Researcher: The starting design is a 63-residue minibinder against a JAB domain-containing protein.

The target sequence is: MNKILIINQSVLDSILSYAKMAYPKESILILQGKTTKKSIEVNEVIIPPFATHGQGFSSFSPFMLPISFSIVGVAHSHPSGVLLPSTYDLNHVYGKFMIIVVYPFETEDNIAVFNKDGNQIQFEIADDT

The starting binder is: LPAAFWFRVNGDFTPAERERAIAAARRLTSGMDPERRRQVLGDYEDFLDLVAAFMEALRERRQ

Modelled complex:
């Protein structure tokens, strides 16, 4: 990725809080943002339906999202504490990057961002609170 | 259309929005076995309760 990734504080707070409230279930959030030549700014979060076992509303389909959404990535939790994408995660990247968030879901130390190739990328936090 | 499945964090989650989400879920599951359908709809209602609690927690933090 040749752009600076900026995560708004409100988005980080939502990722941490939602993962904590969903625990021990995995949480999934859709990330929206603004893309410029130099940066991607993540500024909104959409909550898709989530279920335990892939029945009924348990699966999210990226092809069901409205075309007008500026989707830049996905955030999901690993309740196990493993701060790395799985093979499944890498085969199902939607958008430009993924954020992994892990137990105990307390601070930015509990998240990491990965590109489509599974390489960790750096990010900055912007105060919008 | 399944657009009723998603909730914006900064949006409102009102009783009317909950009712619309439930109606959409009932429509999408109408071909299921009745026992399975009850389970899926129950799981979806639990999800909607999580969404409501999460949005309330965020509002309280802003106060």
């Amino acid at each position: 990725m040749n752009k600076i990734l900026i995560i708004n504080q409100s988005v980080l707070d939502s990722i941490l809080s939602y993962a904590k409230m969903a625990y021990p279930k995995e949480s999934i959030l859709i990330l929206q943002g603004k893309t410029t030549k130099k940066s991607i700014e993540v500024n909104e979060v959409i909550i898709p339906p989530f279920a335990t076992h892939g029945q009924g509303f348990s699966s999210f389909s990226p092809f069901m999202l409205p075309i007008s959404f500026s989707i830049v990535g996905v955030a999901h939790s690993h309740p196990s504490g493993v701060l790395l994408p799985s093979t499944y995660d890498l085969n199902h990247v939607y958008g430009k990057f993924m954020i992994i968030v892990v137990y105990p879901f307390e601070t930015e130390d509990n998240i990491a961002v990965f590109n489509k190739d599974g390489n960790q990328i750096q990010f900055e936090i912007a105060d919008d609170t | 259309l399944p657009a009723a499945f998603w909730f914006r964090v900064n949006g409102d989650f009102t009783p009317a929005e909950r009712e619309r989400a439930i109606a959409a879920a009932r429509r999408l599951t109408s071909g299921m076995d009745p026992e399975r359908r009850r389970q899926v709809l129950g799981d979806y209602e639990d999800f909607l309760d999580l969404v409501a609690a999460f949005m309330e927690a965020l509002r309280e933090r802003r106060q």

How does it sit?

Modeller: All structures and binding outcomes here are computed predictions, not measurements. A binder loop runs along a target strand, with Phe7 and Val9 making backbone hydrogen bonds to target Ile47 and Val45. The binder's second helix covers target Ile47 through Phe50 and the helical face bearing Tyr18 and Met21. This design is our first reference, the best so far against which each mutant is compared.

Researcher: F7V changes the loop residue bonded to target Ile47. True or false: predicted binding changes very little.

Modeller: True. Valine keeps the backbone bond, which needs no aromatic ring. The pose shifts, and binder Arg61 trades target Ser17 for a salt bridge with Asp13. The reference stays.

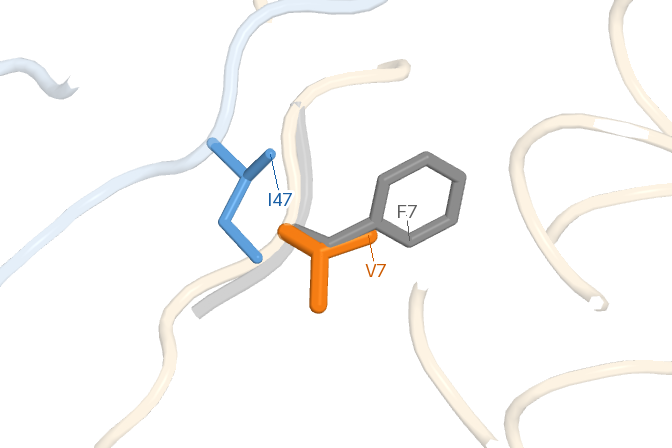
F7V beside target Ile47, with the old side chain gray, the new one orange and target residues blue. Here and below, any dashes link polar atoms that lie close in one sampled model; the discussion ignores those that don't recur across predictions.

Researcher: Binder Phe54, in the second helix, rests against target Ser14, Ser17, Tyr18, Met21 and Ile47. Is F54L deleterious?

Modeller: No, it is predicted to be neutral, and is not kept. Leucine loses Ser14 and Ile47 but holds the rest, while binder Leu58 settles against Ser14, perhaps compensating.

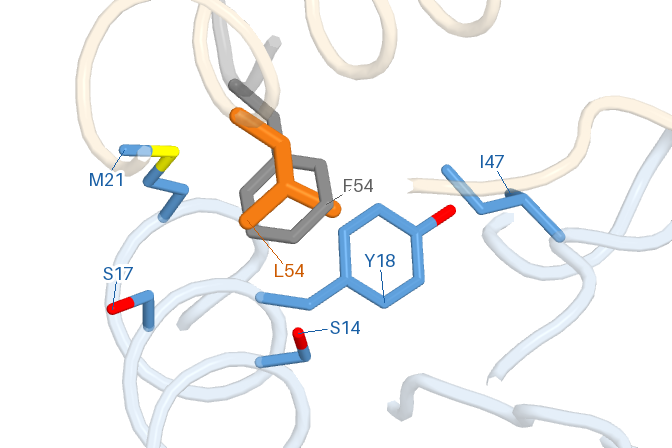
F54L with target Ser14, Ser17, Tyr18, Met21 and Ile47.

Researcher: Further along that helix, Arg61 hydrogen-bonds to target Ser17. Suppose R61H were present. Would this be a poorer binder?

Modeller: Yes, a poorer one in the prediction, with no reliable placement on the target. Histidine may be too short to replace arginine.

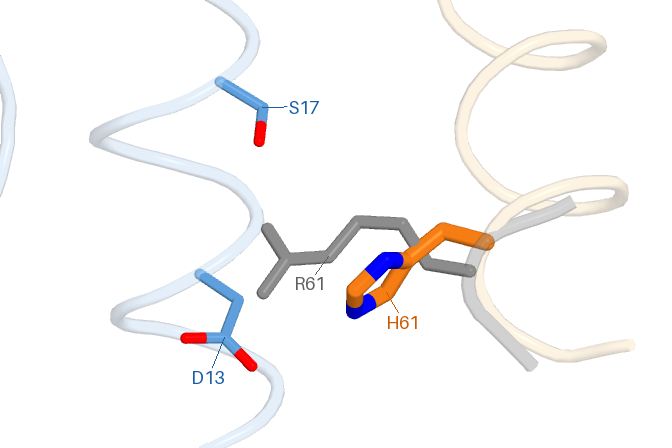
R61H with target Asp13 and Ser17.

Researcher: Binder Leu58, on the same helix, only grazes target Ser14. Does the L58G mutant bind more tightly than the reference?

Modeller: No, computed binding is essentially unchanged, so leucine stays. Glycine makes no lasting contact, while binder Leu1 and Trp6 pick up target Met64. The leucine side chain seems to contribute little.

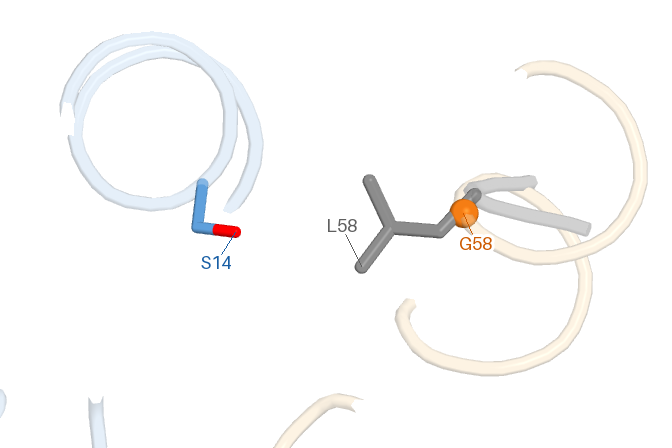
L58G beside target Ser14.

Researcher: R61W puts tryptophan in place of the arginine bonded to target Ser17. What's the predicted effect?

Modeller: Negative. No trustworthy pose emerges. With both rings faring worse, the position probably favors arginine's flexible reach or its charge.

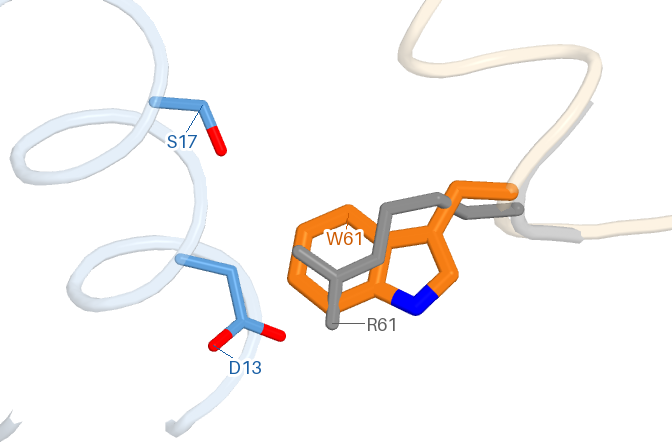
R61W with target Asp13 and Ser17.

Researcher: In the binder loop, Arg8 hydrogen-bonds to target Gln32 and forms a salt bridge with Glu44. True or false: R8E changes binding very little.

Modeller: False; predicted binding deteriorates, and the pose is uncertain. Reversing the charge plausibly turns attraction to Glu44 into repulsion.

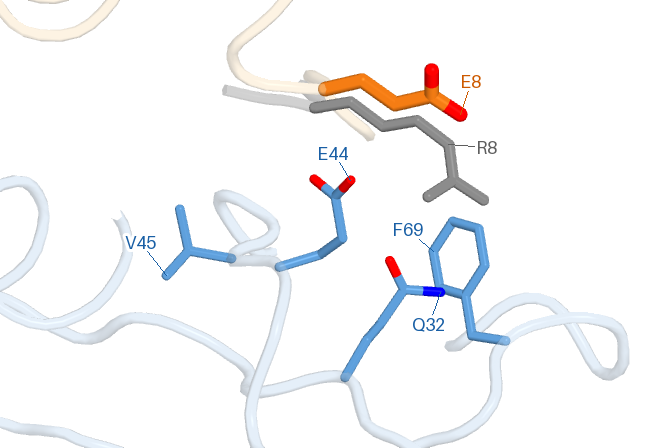
R8E with target Gln32, Glu44, Val45 and Phe69.

Researcher: Ala25, in the binder's first helix, has no consistent target contact. Is A25V deleterious?

Modeller: No, it is modelled as neutral and is not carried forward. Despite small packing changes elsewhere, valine also finds no steady partner, which may explain the tolerance.

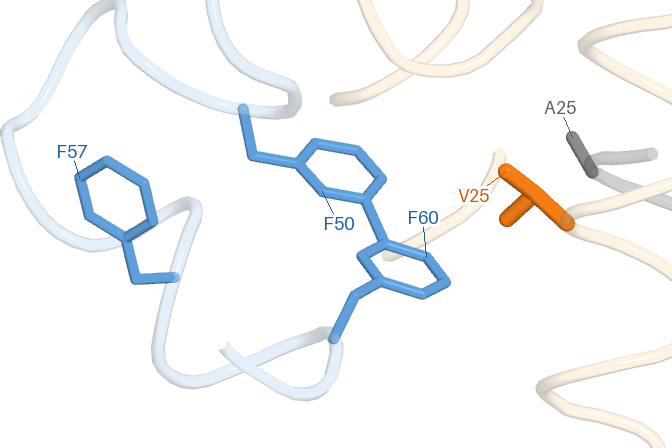
A25V with target Phe50, Phe57 and Phe60.

Researcher: The binder loop's Trp6 lies against target Ile46, Pro48 and Pro66. Suppose it became aspartate, W6D. Would binding be poorer?

Modeller: Yes, it is expected to be poorer, and the mutant cannot be placed with confidence. A small, charged side chain is probably ill suited to the nonpolar patch that tryptophan covers.

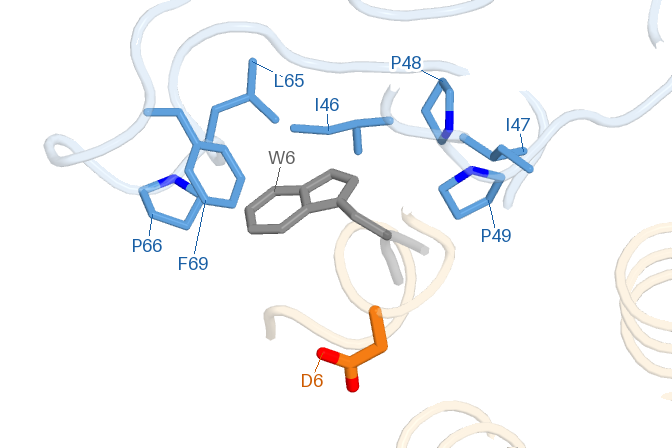
W6D, laid onto the earlier design's pose, with target residues including Ile46, Pro48 and Pro66.

Researcher: Its loop neighbor Phe5 contacts target Pro49 and Met64. Does the F5L mutant bind more tightly than the reference?

Modeller: Yes, it is predicted to bind more tightly, and it becomes the reference. Leucine only brushes Pro49, while binder Leu50 gains contact with target Phe50. These contacts do not clearly explain the gain.

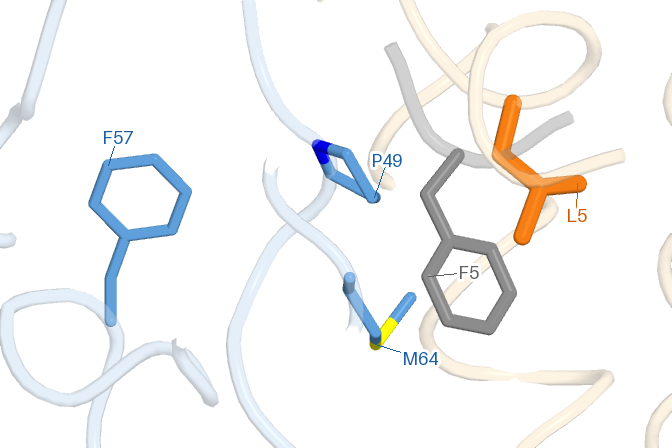
F5L with target Pro49, Phe57 and Met64.

Researcher: Binder Ala53, in the second helix, just reaches target Met21. What does A53I do to predicted binding?

Modeller: Negative. Isoleucine presses against Met21 and binder Leu5 against target Pro49, but binder Leu50 loses target Phe50. The extra bulk may disturb how the helix sits.

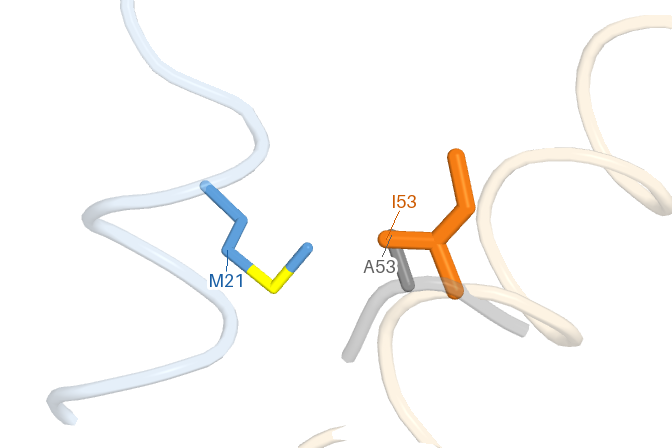
A53I beside target Met21.

Researcher: F54M replaces the binder ring spanning target Ser14, Ser17, Tyr18, Met21 and Ile47. True or false: binding changes very little.

Modeller: False; computed binding deteriorates sharply, leaving no dependable pose. Since leucine is tolerated in the starting design, a ring is not always required. Methionine may be too flexible or the wrong shape.

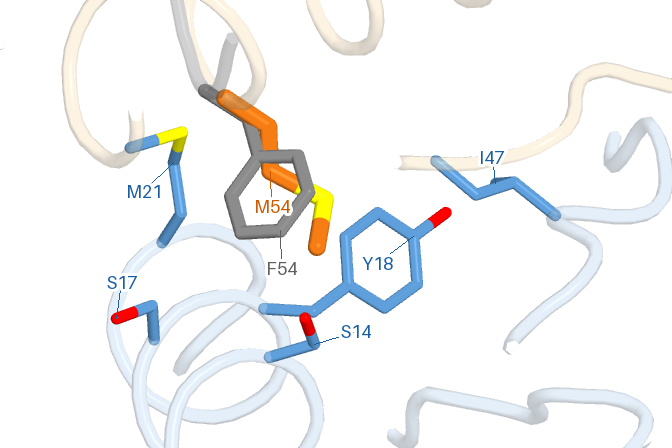
F54M with target Ser14, Ser17, Tyr18, Met21 and Ile47.

Researcher: Back to binder Phe7 and its backbone bond with target Ile47. Is F7Y deleterious?

Modeller: Yes, it is predicted to be deleterious. The backbone bond survives, and the contacts do not reveal why the added hydroxyl hurts.

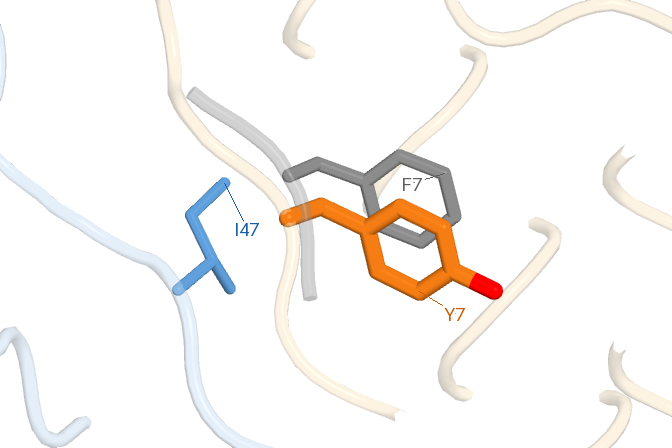
F7Y beside target Ile47.

Researcher: Leu50, in the binder's second helix, sits against target Tyr18, Met21, Ala22 and Phe50. Suppose L50E were present. Would the binder be poorer?

Modeller: No, a better one by prediction, so L50E joins F5L in the reference. Glutamate exchanges that packing for a salt bridge with target Lys25 and a hydrogen bond to Thr52. Elsewhere, binder Asn10 gains a hydrogen bond to target Glu44, and binder Phe54 loses target Ser14. Polar partners within reach probably repay the lost hydrophobic contact.

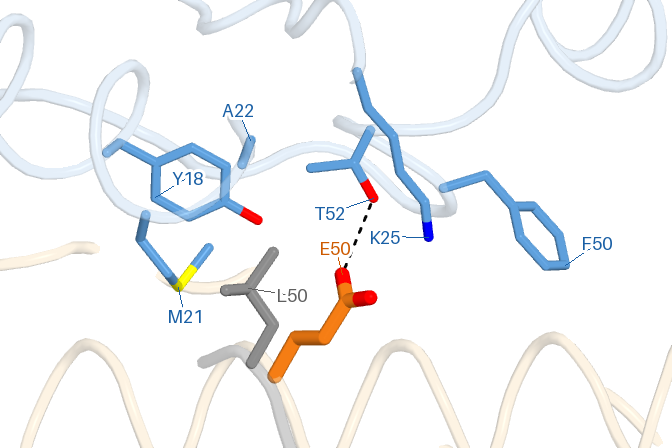
L50E with target Tyr18, Met21, Ala22, Lys25, Phe50 and Thr52.

Researcher: The binder loop's Val9 bonds to the backbone of target Val45 and nestles against Val45 and Ile47. Does the V9L mutant bind more tightly?

Modeller: No, modelled binding is far weaker. Leucine keeps the backbone bond but touches target Ser14 instead of Ile47, and binder Asn10 loses target Glu44. The longer side chain may push the loop out of place.

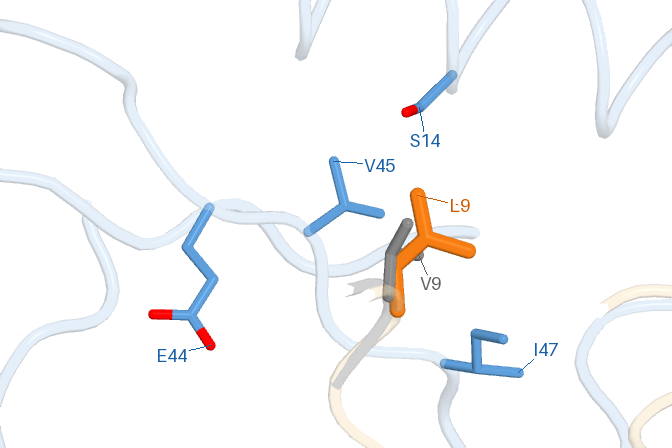
V9L with target Ser14, Glu44, Val45 and Ile47.

Researcher: In this reference, binder Arg8 hydrogen-bonds to target Gln32. What's the effect of R8F?

Modeller: Negative, and strongly so in the prediction. No convincing pose forms. Phenylalanine offers neither charge nor hydrogen bonding, which this polar spot probably calls for.

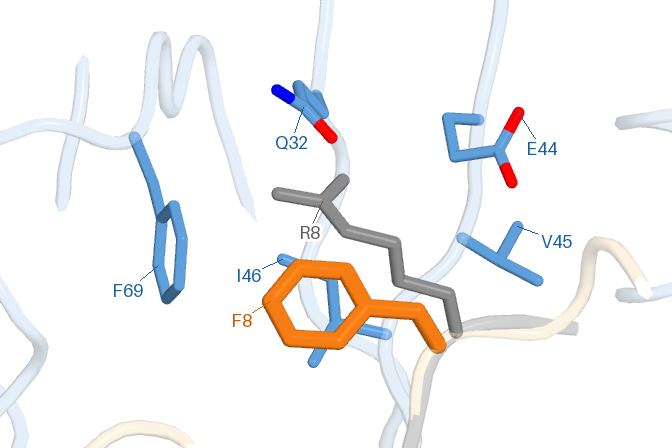
R8F with target Gln32, Glu44, Val45, Ile46 and Phe69.

Researcher: R8Q puts glutamine in place of that same partner of target Gln32. True or false: binding changes very little.

Modeller: False; predicted binding deteriorates greatly. Glutamine merely skims target Val45, the pose shifts, and binder Glu50 loses target Lys25 and Thr52. Together, the substitutions here suggest that polarity alone cannot replace arginine's length and positive charge.

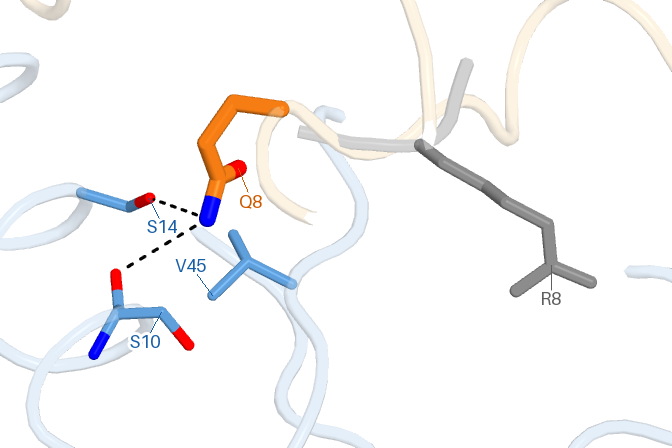
R8Q, with the old binder laid onto the new pose, near target Ser10, Ser14 and Val45.

Researcher: Binder Asp12 lies in a loop and makes no stable target contact. Is D12P deleterious?

Modeller: No, it is predicted to be advantageous, and it is kept. Proline has no stable contact either, and binder Trp6 loses a contact with target Met64, so the interface does not explain the gain. Proline might stiffen the loop in a useful shape.

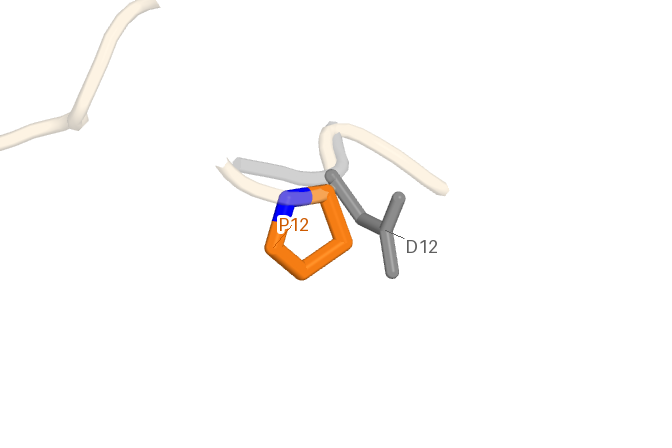
D12P, with no target residue close enough to be drawn.

Researcher: Which design is best overall?

Modeller: F5L/L50E/D12P, predicted to bind far better than the start.

Its sequence is: LPAALWFRVNGPFTPAERERAIAAARRLTSGMDPERRRQVLGDYEDFLDEVAAFMEALRERRQ

Its confidently modelled interface retains the backbone bonds to target Val45 and Ile47. Binder Arg8 now lies against target Glu44, and binder Glu50 bonds to target Thr52 without the Lys25 salt bridge. Target Phe57 is surrounded by binder Leu5, Ala25, Leu28, Thr29, Val40 and Tyr44, an arrangement not traceable to any single substitution.

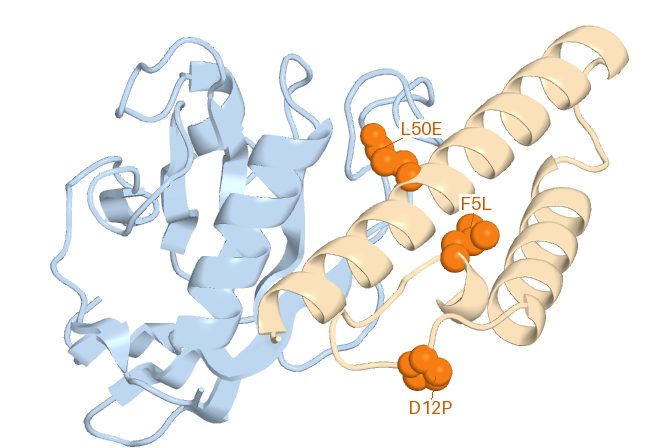
The final complex, with the target pale blue, the binder pale orange and the F5L/L50E/D12P side chains as orange spheres.

Researcher: What does this target want from a binder?

Modeller: The predictions favor a loop paired with the target strand at Val45 and Ile47. On that binder loop they favor a large nonpolar Trp6, a long, positive Arg8 and a compact Val9, supported by leucine at 5 and proline at 12. On the second helix, they favor Phe54 against target Tyr18 and Met21, glutamate at 50 near target Thr52, and Arg61 reaching target Ser17. Binder Phe47 and Val51 also cover target Ile47, though neither is varied.

In the binder, the predictions argue against aspartate at 6, tyrosine at 7, replacing Arg8, extra bulk at 9 or 53, methionine at 54, and histidine or tryptophan at 61.